# Designing a nanobody against the Priestia replicative helicase loader/inhibitor

Target sequence (possibly one domain of the protein): MKKIEVIDLLDHLSRIYLGRFKPDERTLDAWYFHLASEKKDEIFNNLKAYVAINKFPPVVSDLLSNQSNLRYFDFDKNFSSGGLDNESKD

Starting nanobody, numbered sequentially along the chain: QVQLQESGGGLVQAGGSLRLSCAASGSTISNYPVGWYRQAPGKQRELVAVIGPLFRFLADSVKGRFTISRDNAKNTVYLQMDSLRPEDTAVYYCNAIDGFDGDADYWGQGTQVTVSS

The two are predicted to dock like this:
């Protein structure tokens, strides 16, 4: 992601969470460090999914694709498993 | 739809100053990040500064020399460039984005800045 895109993301979070999320320049530096290698569209899609169901602001890891996918994958896996596990791994 | 127009470029001697303006029309940009980029001949476009609703960013190469500001009443963003160097010679572009509620990515046409030694 470009730095201006991370700034845009942090600004949206501040508006959505109304005083519960107060980013500053150090927040930008920390989030950019983790998001710079990520795809903009994936992160903004994860943001939209996260804010739709969560009352509290995310940490940066909540927006990384591996964290969001694992949560929804566990729901499908629990339904599929039925108390028996035929798979050796996730 | 937003239209962006840069102005304030020109020829200046090293150590001089210029003030670039990015005027928006069509809609207000006061709630969106606005960035200044520059592109020198044969180089990739690079981010120089951003002003958002919450905070500002300046690239390390321009910290202490450039200042970014906004006048919401005029729907305009400014880049004050002091202590100019020949390496600051580039076309400067204004960019306004909103990646969340729309696919907004607006660019100006650019303004030339030339710093002579």
């Amino acid at each position: 992601m470009k730095k201006i895109e991370v700034i845009d993301l942090l600004d949206h979070l501040s508006r959505i969470y109304l005083g519960r999320f107060k980013p500053d320049e150090r927040t930008l530096d920390a989030w950019y460090f983790h998001l710079a290698s990520e795809k903009k569209d994936e992160i903004f899609n994860n943001l939209k999914a996260y804010v739709a169901i969560n009352k509290f602001p995310p940490v940066v890891s909540d927006l990384l694709s591996n964290q969001s996918n694992l949560r929804y994958f566990d729901f499908d896996k629990n339904f599929s498993s039925g108390g028996l596990d035929n798979e050796s791994k996730d | 739809q937003v239209q962006l127009q840069e102005s304030g470029g020109g020829l200046v001697q090293a150590g001089g100053s210029l003030r670039l303006s990015c005027a928006a029309s069509g809609s207000t940009i006061s709630n969106y990040p606005v960035g200044w980029y520059r592109q020198a001949p044969g180089k990739q476009r690079e981010l120089v500064a951003v002003i958002g609703p919450l905070f500002r960013f300046l690239a390390d190469s321009v910290k202490g020399r450039f200042t970014i500001s906004r006048d919401n009443a005029k729907n305009t963003v400014y880049l004050q460039m002091d202590s100019l160097r020949p390496e600051d010679t580039a076309v400067y572009y204004c960019n306004a984005i909103d990646g969340f509620d729309g696919d907004a990515d607006y660019w100006g046409q650019g303004t030339q800045v030339t710093v002579s030694s």

All structures and binding outcomes here are computed predictions, not measurements.

## 1. D101Y

In simulations of the complex, the D101Y variant is predicted to bind about as favorably as the starting design, our current lead. The CDR3 aspartate has no steady partner. Tyrosine reaches target K48, but binder D98 loses its hydrogen bond to target H12, so the changes may offset each other.

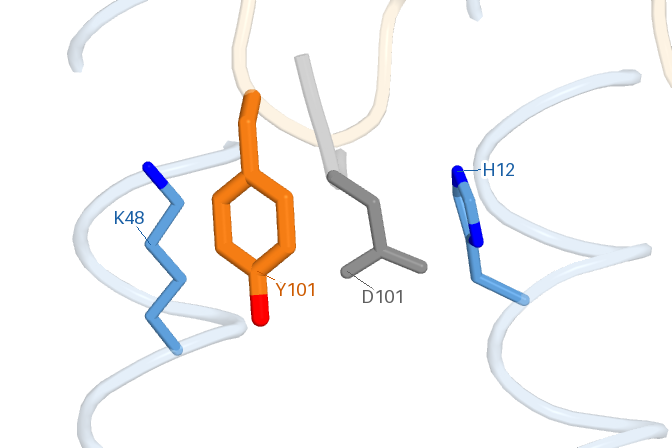
D101Y beside target H12 and K48, with the old side chain gray, the new one orange and target residues blue. Only one of the repeated predictions is pictured each time, with dashes for its possible hydrogen bonds; the text counts only contacts that most of the models share.

## 2. G99P

Where G99P is made in CDR3, predicted affinity falls sharply. The glycine backbone hydrogen-bonds to target D8, whereas the variant has no reliable pose. Proline lacks an amide hydrogen and restricts the backbone, either of which could disrupt this contact.

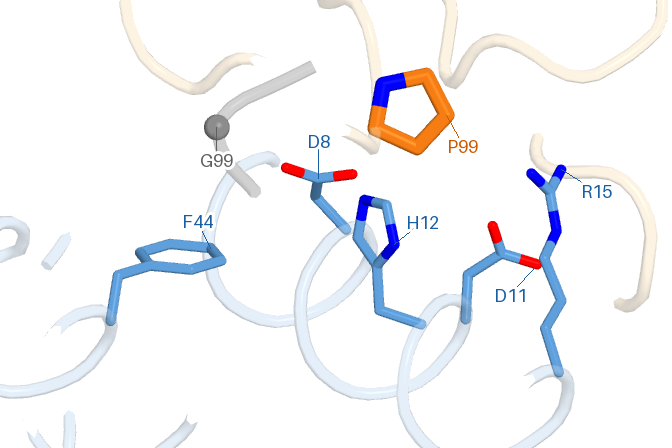
G99P laid onto the earlier pose, with target D8, D11, H12, R15 and F44.

## 3. V34H and F57R

The pair V34H and F57R is predicted to reduce affinity. V34 in CDR1 only grazes target I4, while F57 in CDR2 rests against target K3 and L28. The variant cannot be placed with confidence. Arginine may be unwelcome beside a lysine and a leucine, but the two replacements cannot be separated.

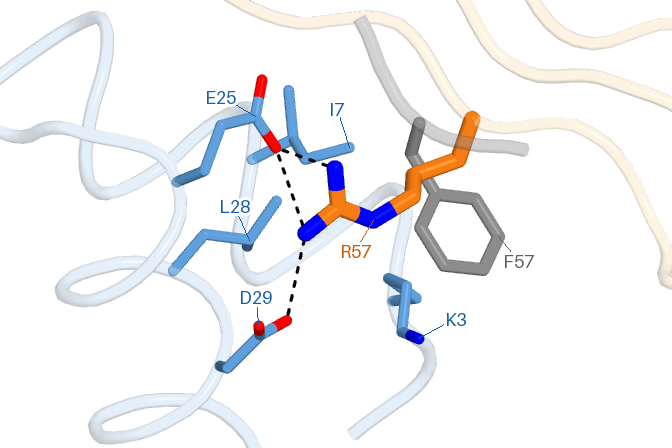
F57R with target K3, I7, E25, L28 and D29.

## 4. I97H

Modelled with the target, I97H binds far less favorably than the current lead. The CDR3 isoleucine lies against I4, E5 and D8 on a target helix. Histidine yields no dependable pose, perhaps because a flat, polar ring substitutes poorly for branched hydrocarbon.

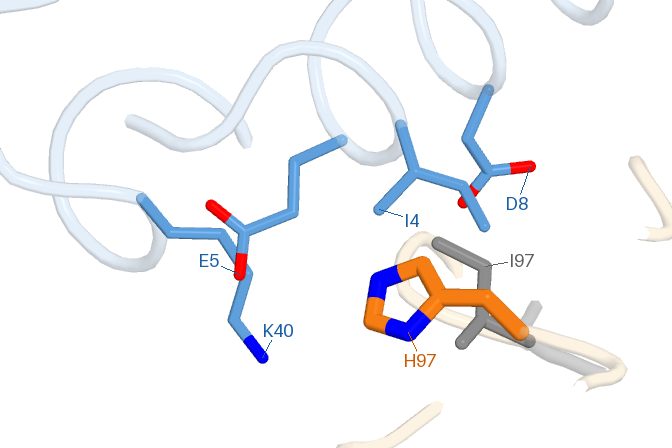
I97H with target I4, E5, D8 and K40.

## 5. F100D

With F100D in CDR3, computed affinity drops steeply. Phenylalanine nestles among target H12, I16, F44, L47 and K48, and its backbone hydrogen-bonds to K48. The variant's placement is uncertain. Burying a carboxylate in this largely nonpolar pocket is probably costly, despite the nearby lysine.

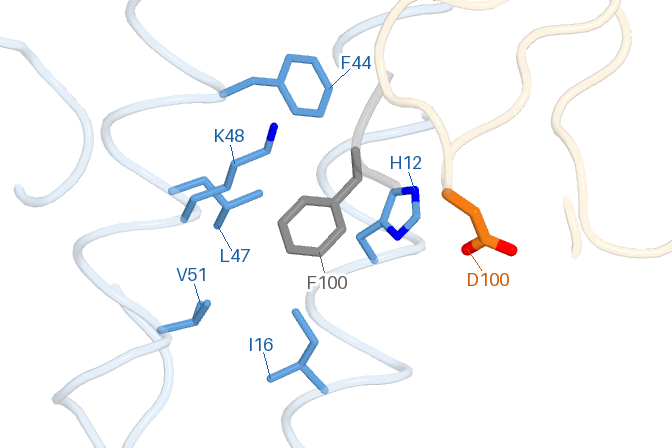
F100D laid onto the earlier pose, with target H12, I16, F44, L47, K48 and V51.

## 6. V50F

The V50F replacement is classed as strongly affinity-reducing in the prediction. This CDR2 valine meets target I4 and I7, and no convincing complex emerges with phenylalanine. The ring suits those nonpolar partners chemically but is probably too large.

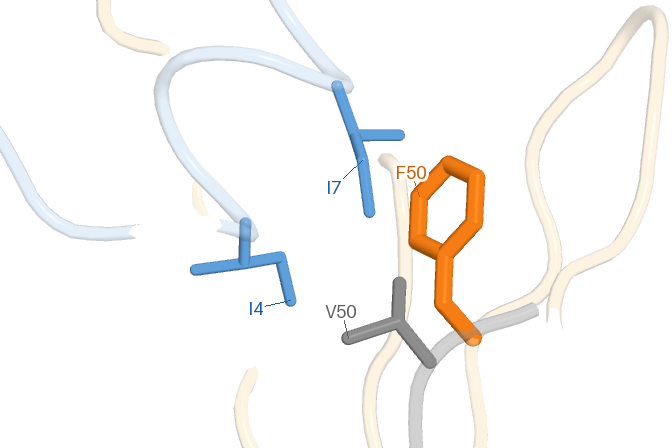
V50F with target I4 and I7.

## 7. V50A

In simulations, V50A is predicted to bind about as well as the current lead. Alanine keeps the contact with target I4 and gives up I7. Position 50 thus seems to tolerate shrinking much better than growing. The lead retains valine.

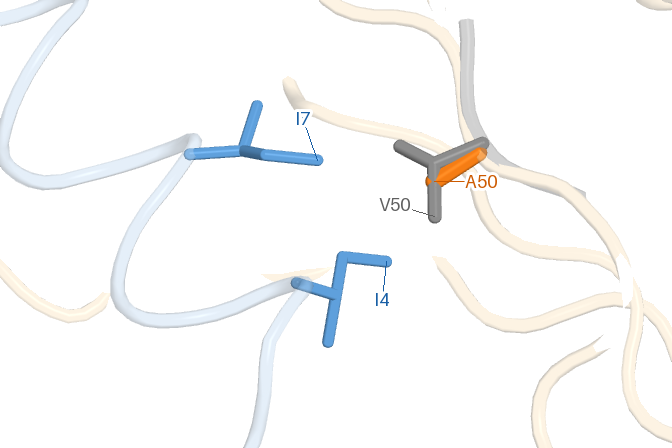
V50A with target I4 and I7.

## 8. I97N

Where I97N is made, predicted affinity falls a long way. Isoleucine's contacts with target I4, E5 and D8 give way to an unreliable pose. Asparagine is similar in size but polar, so this result, like histidine's, suggests a need for nonpolar surface against I4.

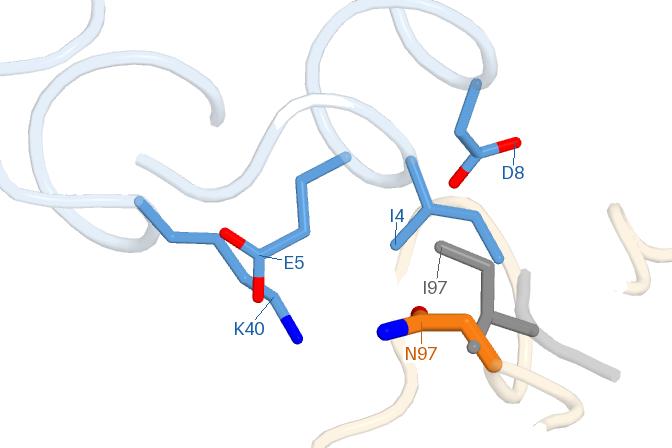
I97N with target I4, E5, D8 and K40.

## 9. F55I

The F55I replacement in CDR2 is predicted to enhance affinity, and this design becomes the current lead. Both side chains touch target I7, L10, P23, D24 and L28, so the contacts do not explain the gain. A compact, branched residue may simply fit this mostly hydrophobic patch better.

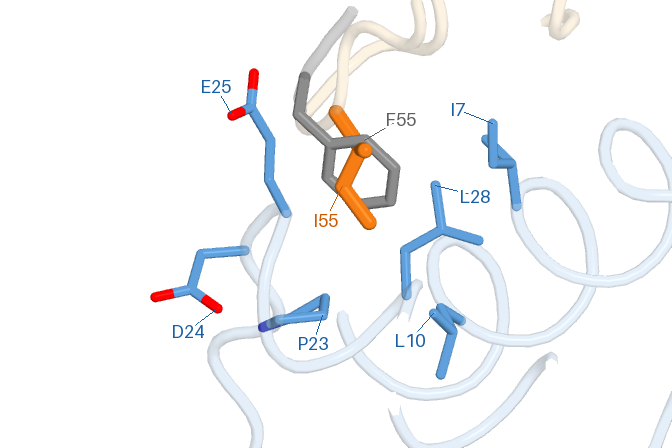
F55I with target I7, L10, P23, D24, E25 and L28.

## 10. F100V and D101Y

In the modelled complex, the variant with F100V and D101Y binds about as favorably as the current lead, which stays in place. Valine loses target I16 but still meets H12, F44 and L47, adds D8, and makes backbone hydrogen bonds to D8 and K48. Binder Y101 leans on target H12 and K48, while binder D98 again loses its bond to H12. Since D101Y alone changed little, the pocket appears to accept a smaller nonpolar residue.

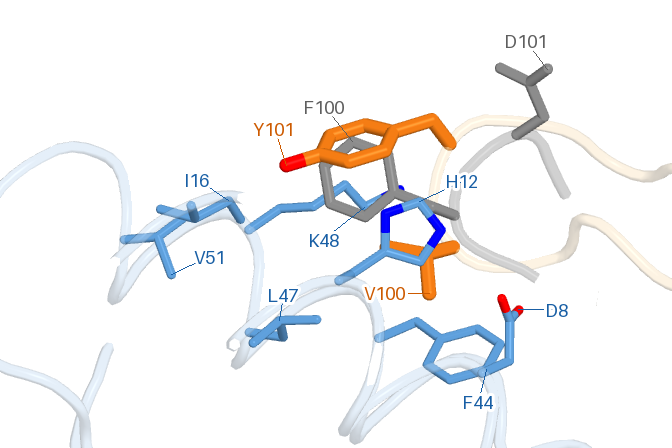
F100V and D101Y with target D8, H12, I16, F44, L47, K48 and V51.

## 11. I97L

With I97L, computed affinity declines. Leucine touches the same target residues, I4, E5 and D8, but binder P33 loses target I7, and binder D98 moves away from target D8 and loses its bond to H12. Branching farther from the backbone may unsettle the neighboring loops, which suggests that shape matters alongside hydrophobicity.

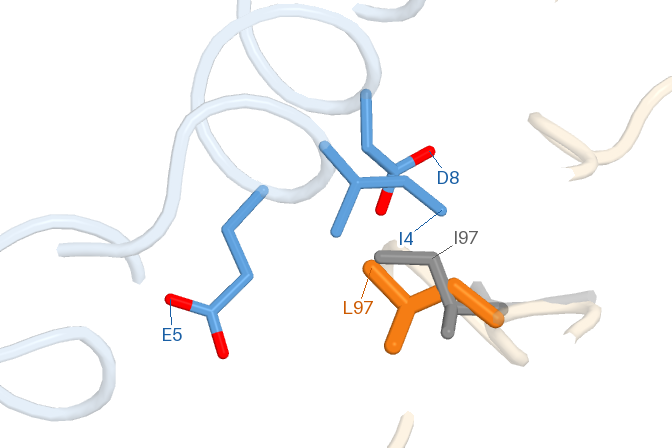
I97L with target I4, E5 and D8.

## 12. G52T and F100V

Together, G52T and F100V are classed as affinity-enhancing in the prediction, and both enter the current lead. In CDR2, glycine only brushes target I7, whereas threonine rests against target D11 and hydrogen-bonds to it. Binder L54 gains a backbone bond to D11 and contact with target S14, while leaving P23. Binder V100 holds target H12, F44 and K48 but lacks phenylalanine's reach to I16 and L47.

A hydroxyl suits D11's carboxylate, making threonine a plausible source of the gain, although no design tests it alone.

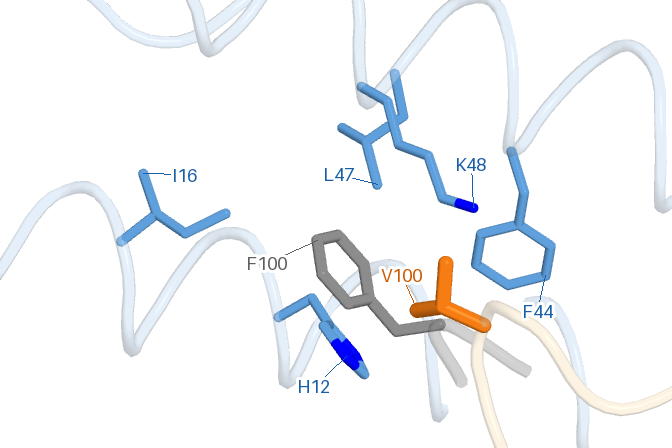
F100V with target H12, I16, F44, L47 and K48.

## 13. F57L

In simulations, F57L is expected to bind far less favorably than the current lead. Phenylalanine here spans target K3, I7 and L28, and with leucine the pose becomes uncertain. Being nonpolar seems insufficient: the patch may require the breadth of a ring.

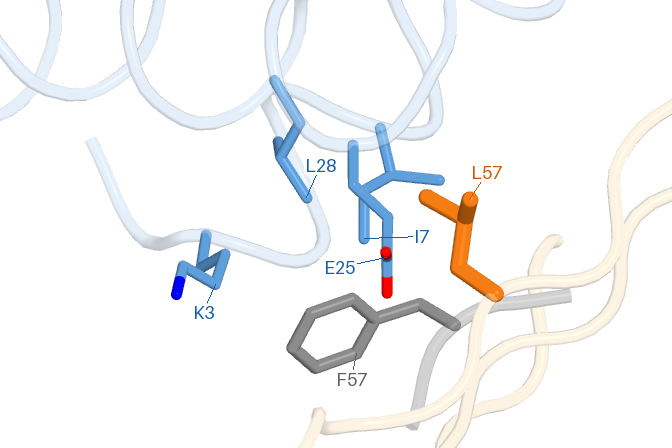
F57L with target K3, I7, E25 and L28.

## 14. F57Y

Where F57Y is made, predicted affinity is roughly preserved. Tyrosine keeps the contacts with target K3, I7 and L28, although binder V100 no longer rests against target K48. The ring seems to be what counts, with no evident benefit from the hydroxyl. The lead keeps phenylalanine.

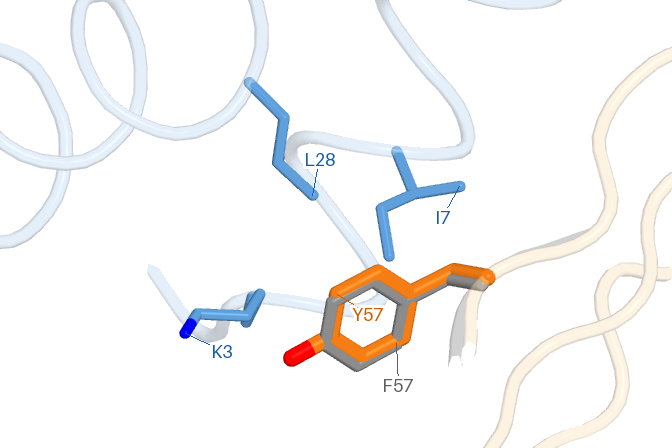
F57Y with target K3, I7 and L28.

## 15. L54W and F57L

The combination of L54W and F57L is predicted to reduce affinity. In CDR2, L54 touches target D11, S14 and R15. In a shifted pose, tryptophan instead covers target I7, L10, D11, P23 and D24 and hydrogen-bonds to D11. Binder L57 only skims the patch that phenylalanine covered, and binder T52 loses its bond to target D11. The setback is smaller than with F57L alone, so tryptophan may partly compensate.

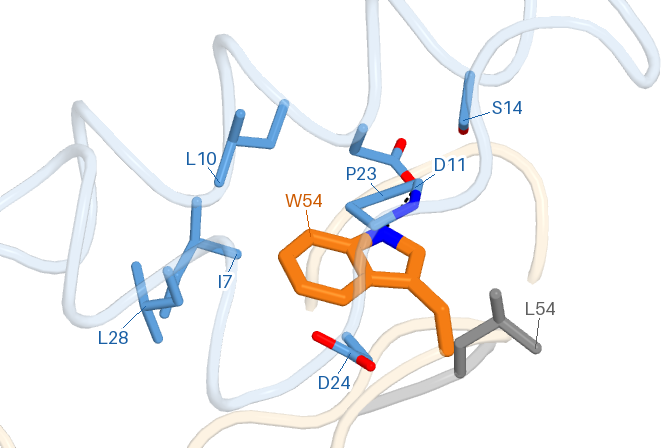
L54W with target I7, L10, D11, S14, P23, D24 and L28, the old binder laid onto the new pose.

## 16. P33A

Modelled with the target, P33A binds more favorably than the current lead and replaces it. Proline in CDR1 touches target I4 and D8, while alanine keeps only D8. In CDR3, binder D98 regains its hydrogen bond to target H12, and G99 its backbone bond to D8. There are costs: D98 nears the like-charged D8, and binder G102 loses a backbone bond to target K40. The smaller, less constrained residue may let CDR3 settle more comfortably.

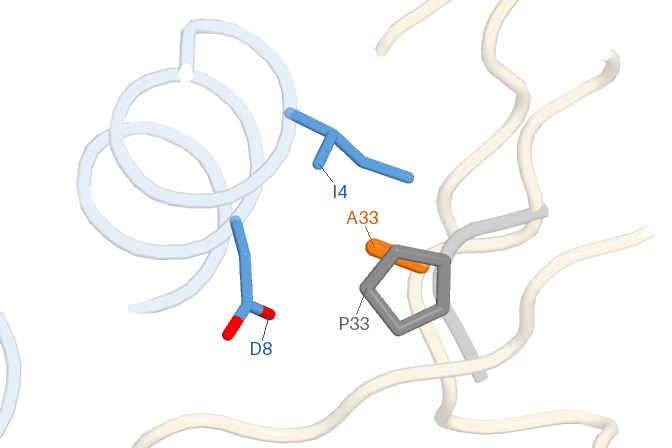
P33A with target I4 and D8.

## 17. G35R and F57Y

With G35R and F57Y, computed affinity falls steeply. Glycine in CDR1 scarcely reaches target I4, whereas arginine presses against it and forms a salt bridge with target D8. However, the pose shifts, binder Y57 lacks the contact with target L28, and binder T52 loses its bond to target D11. F57Y alone was tolerated in the previous lead, so arginine's bulk is the likelier cause. A salt bridge need not repay a disturbed fit.

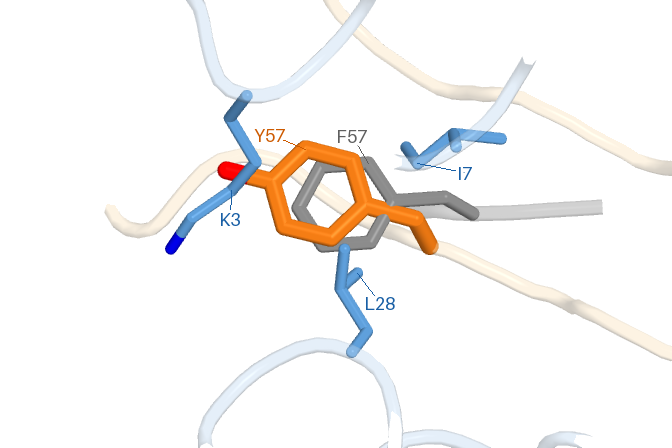
F57Y with target K3, I7 and L28.

## 18. I55S and V100P

The pair I55S and V100P is classed as strongly affinity-reducing in the prediction. Isoleucine lies against target I7, L10 and D11, while serine only grazes D11. Proline stays beside target H12 and F44 and adds L47, but valine's backbone bond to K48 is gone. Lost nonpolar contact and a restricted CDR3 backbone could each contribute.

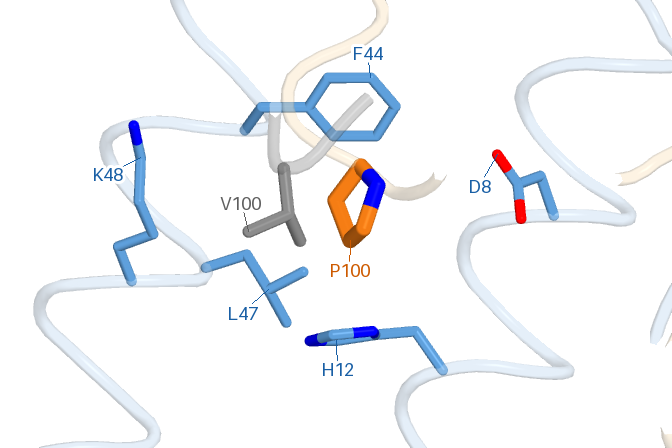
V100P with target D8, H12, F44, L47 and K48.

## 19. I97L

In simulations, I97L on this newer background is predicted to bind less favorably than the current lead. Both residues touch target I4 and E5, and binder D98 again loses its bond to target H12. That bond also disappeared in designs 1 and 10 without a net penalty, so it is an incomplete explanation. Isoleucine's shape may itself be preferred.

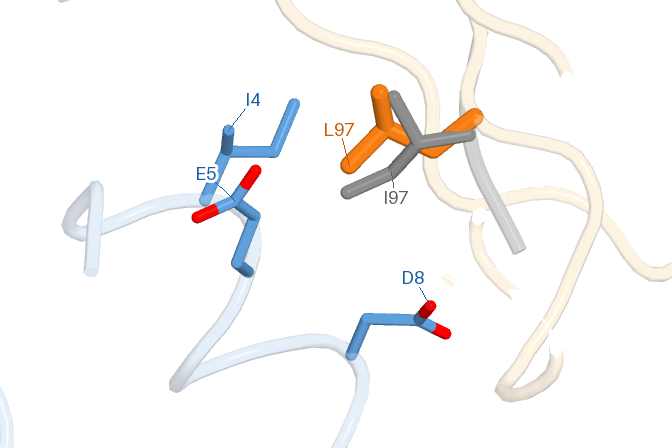
I97L with target I4, E5 and D8.

## What this target wants from a binder

The best design comes from step 16 and carries P33A, G52T, F55I and F100V. It is predicted to bind far better than the start, with a confidently modelled interface.

Final sequence: QVQLQESGGGLVQAGGSLRLSCAASGSTISNYAVGWYRQAPGKQRELVAVITPLIRFLADSVKGRFTISRDNAKNTVYLQMDSLRPEDTAVYYCNAIDGVDGDADYWGQGTQVTVSS

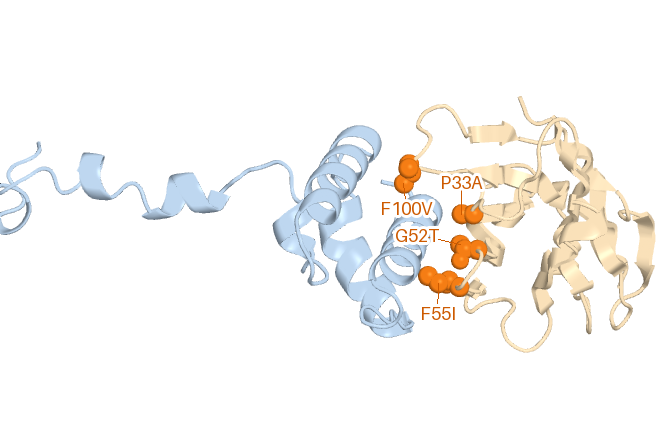
The final complex, with the target pale blue, the binder pale orange and side chains that differ from the start as orange spheres.

The predictions favor closely fitted nonpolar side chains over target I4, I7, L10 and L28: a small residue at binder position 50, isoleucine at 55 and 97, and an aromatic ring at 57. Alanine is preferred to proline at 33. At binder position 100, valine or phenylalanine suits the pocket around target H12 and F44.

Hydrogen bonds complete the modelled interface. Binder T52 and the L54 backbone engage target D11, binder D98 meets target H12, and the backbones of binder G99 and V100 bond to target D8 and K48, respectively. In the framework, binder L47 touches target K3 and binder K63 forms a salt bridge with target E25, though neither position was varied.

The predictions disfavor bulk at binder position 50 and probably 35, proline at 99, aspartate at 100, polar residues at 97, and leucine at 57 or 97. Arginine at 57, serine at 55 and proline at 100 are also suspect, but each was tested only alongside another replacement.